# Nanobody substitutions against a DUF1492 domain-containing protein

The target was a DUF1492 domain-containing protein from Succinivibrionaceae.

Target sequence: MNAKEFLSRGINLERHVRNLTNEIEHYRSLVNNCSVTYSDMPKSTTENYKLEDCTQKIIDLQKELSDAMADLVDVKCAITRAIHKIGNYDYEDLLVKRYVFCETWEKIAEDMNYELRYIHKLHGKALRELKFFS

Starting nanobody, numbered sequentially along the chain: EVQLLESGGGLVQPGGSLRLSCAASGFTLRKYSMSWVRQAPGKGPEWVSGILRYEGYPYYADSVKGRFTISRDNSKNTLYLQMNSLRAEDTAVYYCARVLNAYSFLEFDYRGQGTLVTVSS

Modelled complex:
Amino acid sequence: MNAKEFLSRGINLERHVRNLTNEIEHYRSLVNNCSVTYSDMPKSTTENYKLEDCTQKIIDLQKELSDAMADLVDVKCAITRAIHKIGNYDYEDLLVKRYVFCETWEKIAEDMNYELRYIHKLHGKALRELKFFS
Amino acid sequence: EVQLLESGGGLVQPGGSLRLSCAASGFTLRKYSMSWVRQAPGKGPEWVSGILRYEGYPYYADSVKGRFTISRDNSKNTLYLQMNSLRAEDTAVYYCARVLNAYSFLEFDYRGQGTLVTVSS
């Protein structure tokens, strides 16, 4: 695993967590719309089964989301520990902002009070100092 | 006692497929992140794939992404690596490894003896 593969684990898992969250909201919207659409009418047995299936799907996705968030904590801890082994304040600050907090390069340059071109140079140097074995 | 036993290696032609298995004993597989690591003759170890302990989210080295699939069966306490579209550069001894804590795919406290995969025409 190279340095970019290692650091990008958090970004990829955060995207996965966001997709699970969006999927849950989608099913909740389906349940709410079905309830509003049929408010004047007796519910059929078929509609009750479909509502129960959507509700069960939400429960299953919530369990997946909980597990994914626990994994995200593990991954972010791993990334943070590896970054702090570098022992250079600027390298560590840049890498945490980029890969743990997912800030844009422009935001990082502003926060650290450096020019954007220097931030990209600093990033290249920080990656070479990363040790994630030992 | 913790033990990991790899199997499923062999000789296969380029473009072929193999499924590796790793039977775990002495611990519950789903409580640990797991990795597959390979070592080609005369080279250092190379991380191939990992799976996170809670949800089982998979990660792959760029060299194998799209061709390999990591999975686990918690009821059999077994980790798998499905390898498709095999190439000569995939020739190596493949090890499964238990990740030391959840903070690196590359720090292991236990690994198996390995299973040899040879990709040759």

All structures and binding changes here were computed, and none was checked by experiment.

## Round 1: F105→L

F105→L in the nanobody's CDR3 was predicted to strengthen binding. The phenylalanine had rested against target M1 and R9, whereas leucine reached F6, V75 and A78, a nonpolar patch that plausibly suited its branched side chain. Nearby, binder L106 picked up target F6, and binder Y103 traded its contact with target A78 for a backbone hydrogen bond to R81. This variant became the parent sequence.

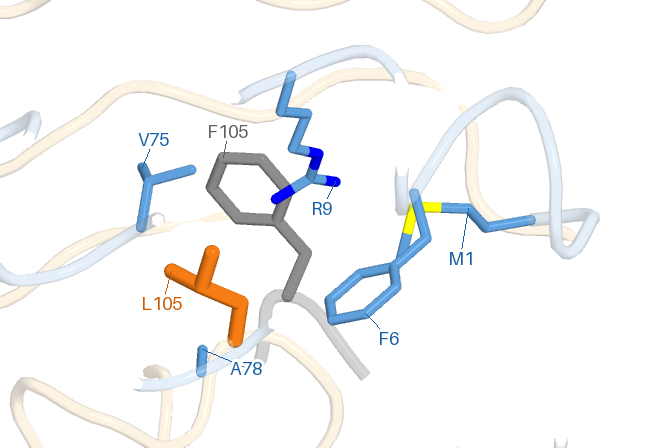
F105→L near target M1, F6, R9, V75 and A78, with the old side chain gray, the new one orange and target residues blue. The close-ups each come from a single predicted structure, whose polar contacts are dashed; some don't hold up in repeat predictions, and the text doesn't count them.

## Round 2: L105→K

Expected affinity was about the same after L105→K, so leucine stayed. Lysine left the nonpolar patch and lay against target F132 and F133, while binder L106 lost target F6 and F132. The new packing may have roughly offset the losses.

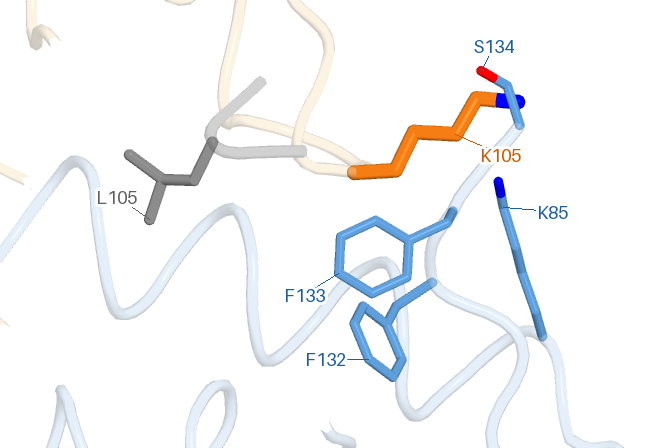
L105→K with target K85, F132, F133 and S134.

## Round 3: G56→R

G56→R in CDR2 was predicted to weaken binding severely and was discarded. Glycine had only grazed target D71, and the arginine variant could not be placed reliably on the target. The loop may have needed glycine's small size or backbone freedom, but the contacts alone did not explain the loss.

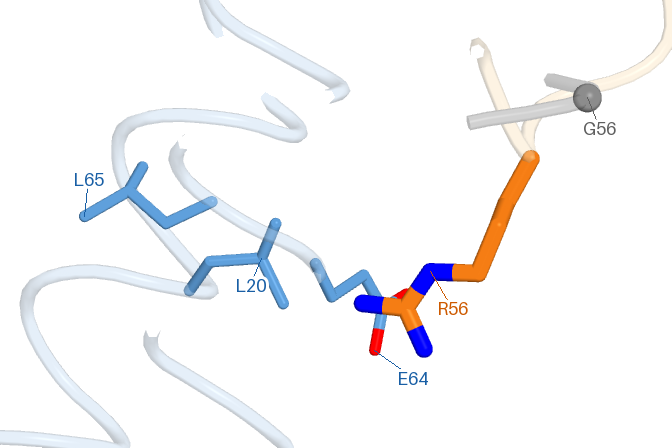
G56→R overlaid on the parent complex, near target L20, E64 and L65.

## Round 4: Y57→L

Another CDR2 substitution, Y57→L, was expected to reduce affinity sharply, and the parent sequence stood. The tyrosine had lain against L13 and H16 on a target helix, and no dependable binding arrangement emerged for leucine. Although hydrophobic, leucine lacks the broad, flat face that this site may have required.

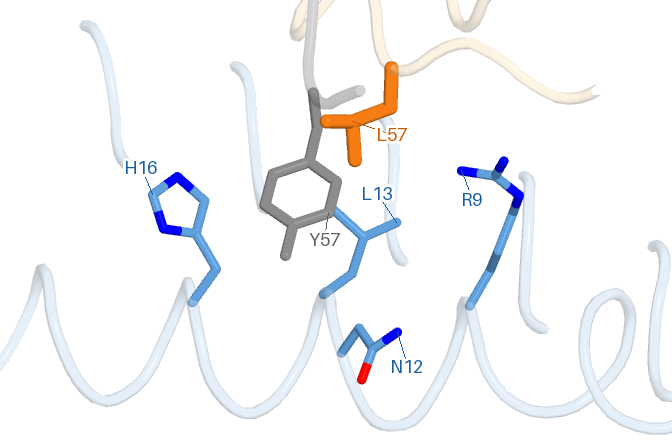
Y57→L beside target R9, N12, L13 and H16.

## Round 5: Y57→G

Predicted binding was also far weaker with Y57→G, which was dropped. Glycine left no side chain to cover target L13 and H16, and the model again gave no trustworthy complex. Together with the leucine result, this suggested that the ring mattered.

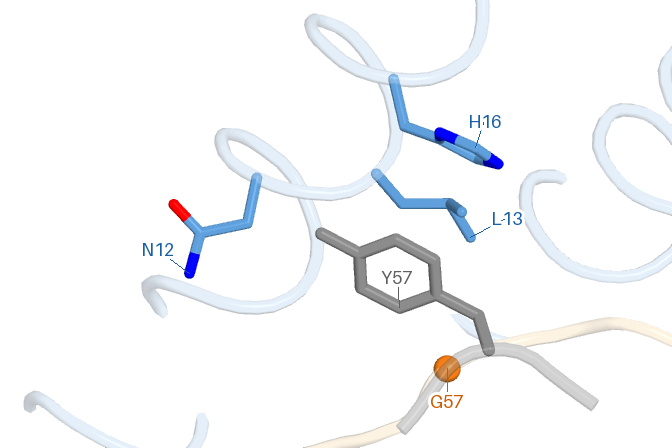
Y57→G overlaid on the parent complex, near target N12, L13 and H16.

## Round 6: A102→N

In CDR3, A102→N was predicted to weaken binding, so alanine was retained. Both residues made only glancing contact with target D74, which left the result unexplained. One possibility is that the larger, polar amide lost some hydration without finding a hydrogen-bond partner.

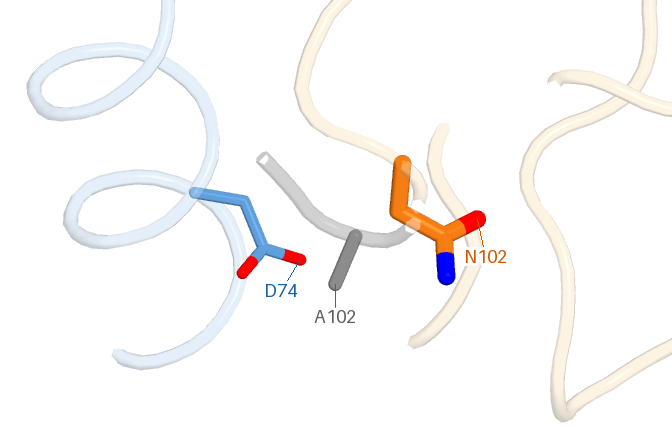
A102→N next to target D74.

## Round 7: E55→S

E55→S in CDR2 was expected to enhance affinity and was carried forward. Glutamate had hydrogen-bonded to target H16, but it had also held a negative charge close to target E64 and D71. Serine gave up the contacts with H16 and E64, kept the packing against D67 and A68 and the backbone hydrogen bond to D71, and added another hydrogen bond to D71. Relief of repulsion, along with the new bond, probably outweighed what was lost.

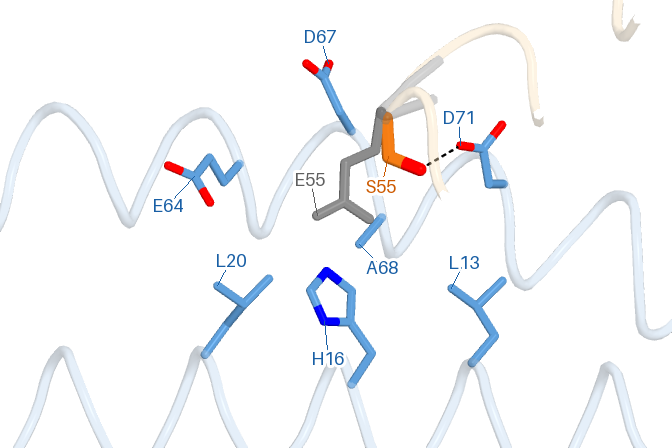
E55→S among target H16, E64, D67, A68 and D71.

## Round 8: Y54→N

The neighboring substitution Y54→N left predicted binding essentially unchanged and was not adopted. Like tyrosine, asparagine sat against target D67, A70 and D71 and made a backbone hydrogen bond to D71. Its additional hydrogen bond to D71 brought no evident benefit, perhaps because it merely replaced bonds to water.

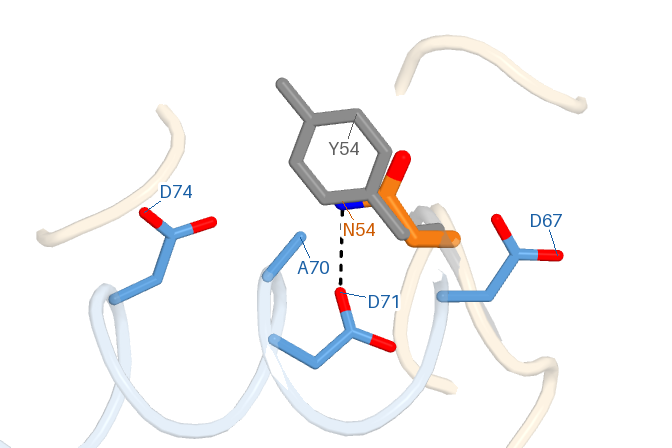
Y54→N with target D67, A70, D71 and D74.

## Round 9: Y103→N

Y103→N in CDR3 made no appreciable difference to expected affinity, and the parent sequence was kept. Tyrosine had leaned on target C77 and R81. Asparagine instead met D74 and A78 and formed a backbone hydrogen bond to R9, while binder L105 came away from target F6, V75 and A78. The gains and losses apparently balanced.

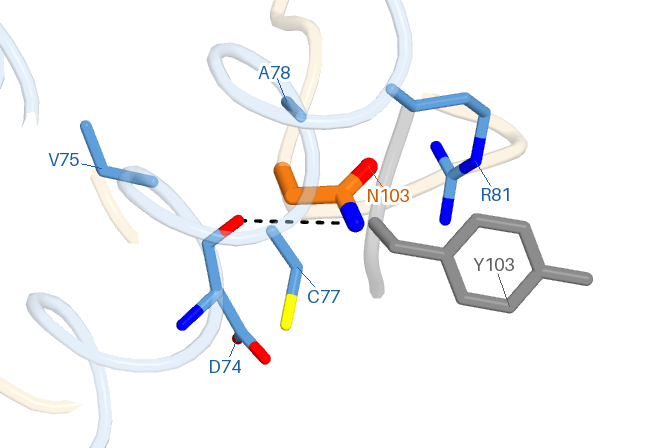
Y103→N near target D74, C77, A78 and R81.

## Round 10: L52→D

Affinity was expected to fall with L52→D in CDR2, so it was set aside. Leucine had nestled among target L13, D71 and V75. Aspartate formed a salt bridge with target R9 instead, and the nanobody docked differently. A carboxylate was probably a poor match for a partly nonpolar site bordered by an acid, even with an arginine available.

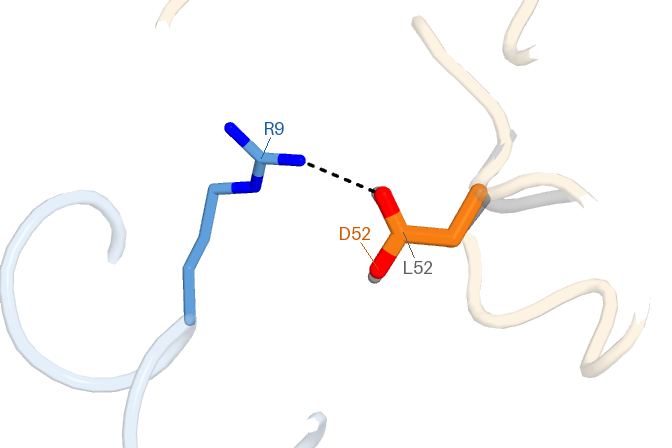
L52→D and target R9, with the parent nanobody overlaid on the variant complex.

## Round 11: Y103→G

Y103→G was predicted to strengthen binding and entered the parent sequence. The tyrosine's contacts with target C77 and R81 disappeared, as did those of binder L105 with target F6, V75 and A78. In return, binder G103 and S104 each made a backbone hydrogen bond to target R9. Asparagine at 103 had not brought in the S104 bond, so glycine's flexibility may have let the loop settle more favorably around the arginine.

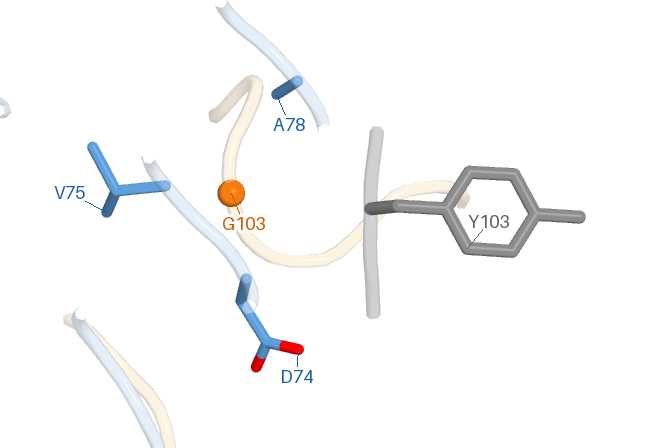
Y103→G near target D74, V75 and A78, with the parent nanobody overlaid on the variant complex.

## Round 12: L106→N

With L106→N in CDR3, modelled binding stayed about level, and leucine remained. It had contacted target M1, F6 and F132, whereas asparagine lay against F133 and hydrogen-bonded to that residue's backbone. A polar interaction seemed able to stand in for hydrophobic packing here.

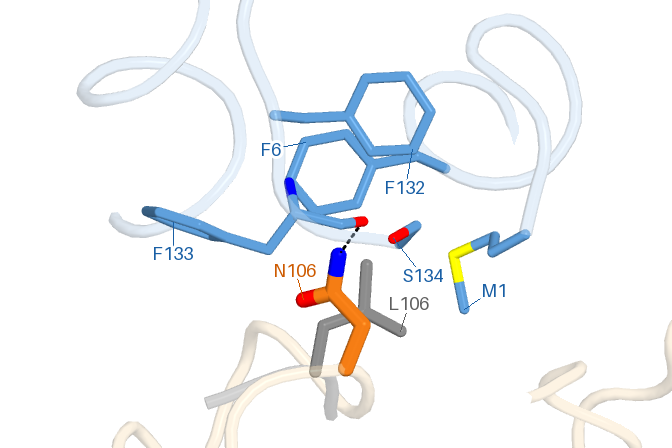
L106→N among target M1, F6, F132 and F133.

## Round 13: Y57→F

Y57→F was predicted to be roughly neutral for binding, so the parent sequence kept tyrosine. Phenylalanine covered target L13 and H16 just as tyrosine had. Given the large losses with leucine and glycine, the aromatic ring appeared to be the important feature and the hydroxyl dispensable.

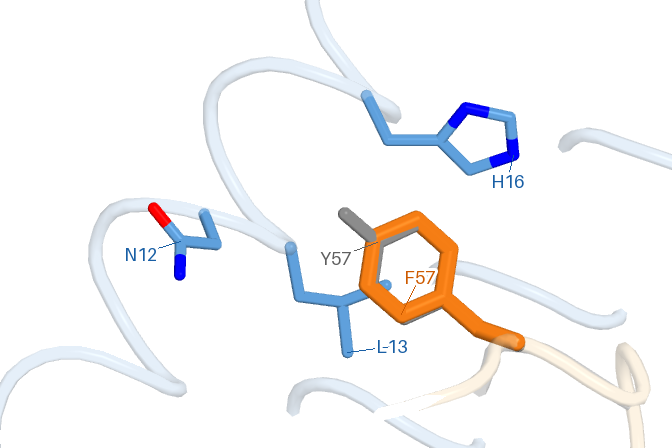
Y57→F beside target N12, L13 and H16.

## Round 14: L105→G

Expected affinity hardly moved with L105→G, which was not taken forward. Having left its nonpolar patch when binder position 103 became glycine, L105 only brushed target R9, and G105 similarly skimmed M1 and R9. A side chain that had helped earlier apparently contributed little once the loop had rearranged.

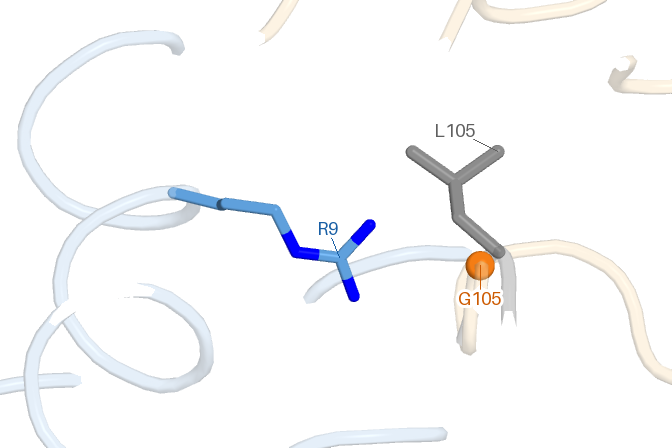
L105→G near target R9.

## Round 15: G103→A

G103→A was expected to reduce affinity, and glycine was retained. Alanine kept the backbone hydrogen bond to target R9 and added packing against F6 and A78. In the binder's framework, W47 gained contact with target R9, but D62 lost both its backbone hydrogen bond and its packing with target E5. Making room for the methyl group may have shifted the nanobody enough to cost more than the new contacts returned.

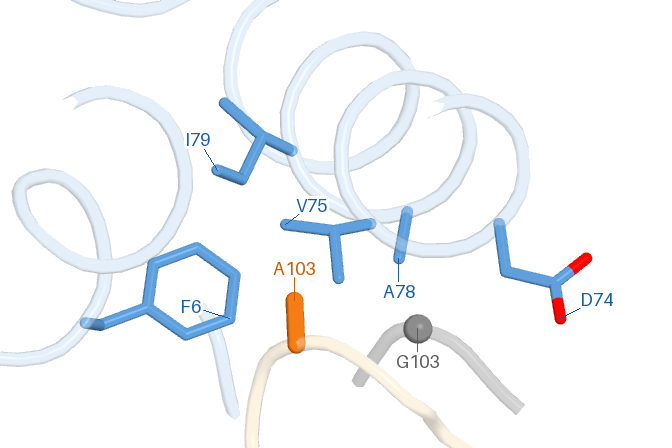
G103→A with target F6, D74, V75, A78 and I79.

## Round 16: R30→K

In CDR1, R30→K had little effect on predicted binding, and arginine stayed. It had formed a salt bridge with target D67 while sitting near the positive charge of target K63. Lysine made no persistent contact, and elsewhere binder L105 came to rest against target R9. Losing an attraction and a repulsion together may have left little net change.

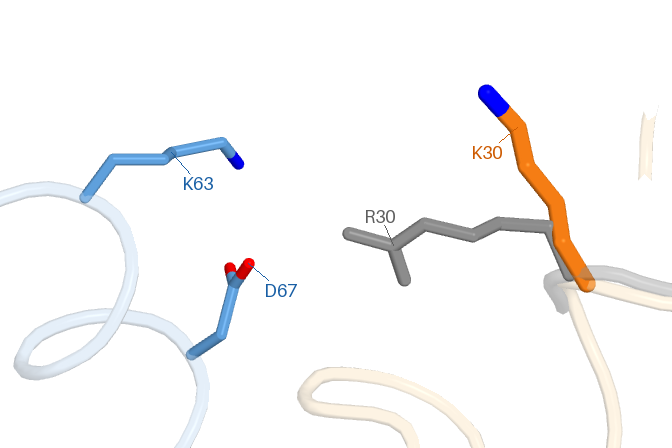
R30→K near target K63 and D67.

## The resulting design

The best design in the series carried E55→S, Y103→G and F105→L. It was predicted to bind far more strongly than the starting nanobody, and its interface was modelled with confidence.

Final sequence: EVQLLESGGGLVQPGGSLRLSCAASGFTLRKYSMSWVRQAPGKGPEWVSGILRYSGYPYYADSVKGRFTISRDNSKNTLYLQMNSLRAEDTAVYYCARVLNAGSLLEFDYRGQGTLVTVSS

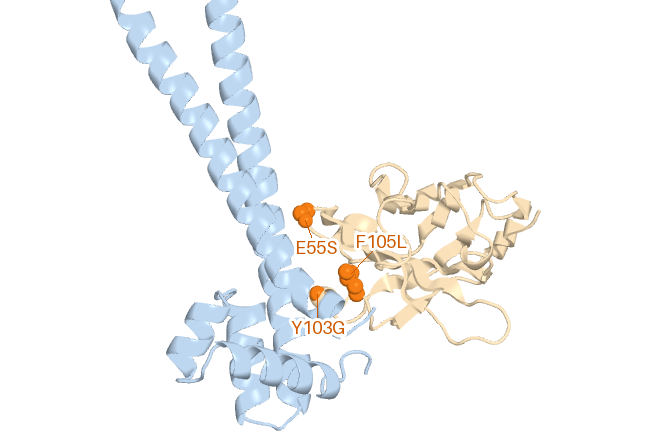
The whole final complex, with the target pale blue, the nanobody pale orange and the side chains that differ from the start as orange spheres.

## What this target wants from a binder

The predictions favored an interface built around CDR2, with hydrophobic L52 against target D71 and V75, glycine at 56, and tyrosine or phenylalanine at 57 over target L13 and H16. Along the target's acidic helix, a small, neutral hydrogen-bonding residue suited binder position 55, while 54 accepted tyrosine or asparagine. Binder R53 paired with target D74, and framework W47, Y59 and D62 met target M1, R9 and E5, respectively, although these binder positions were never varied.

In CDR3, the models preferred alanine at 102 and glycine at 103, with backbone hydrogen bonds from 103 and 104 to target R9. Binder positions 105 and 106 were more tolerant, as was 30 in CDR1, though leucine did better than phenylalanine at 105.

The predictions argued against acidic residues at binder positions 52 and 55, arginine at 56, removal of the ring at 57, and larger side chains at 102 and 103.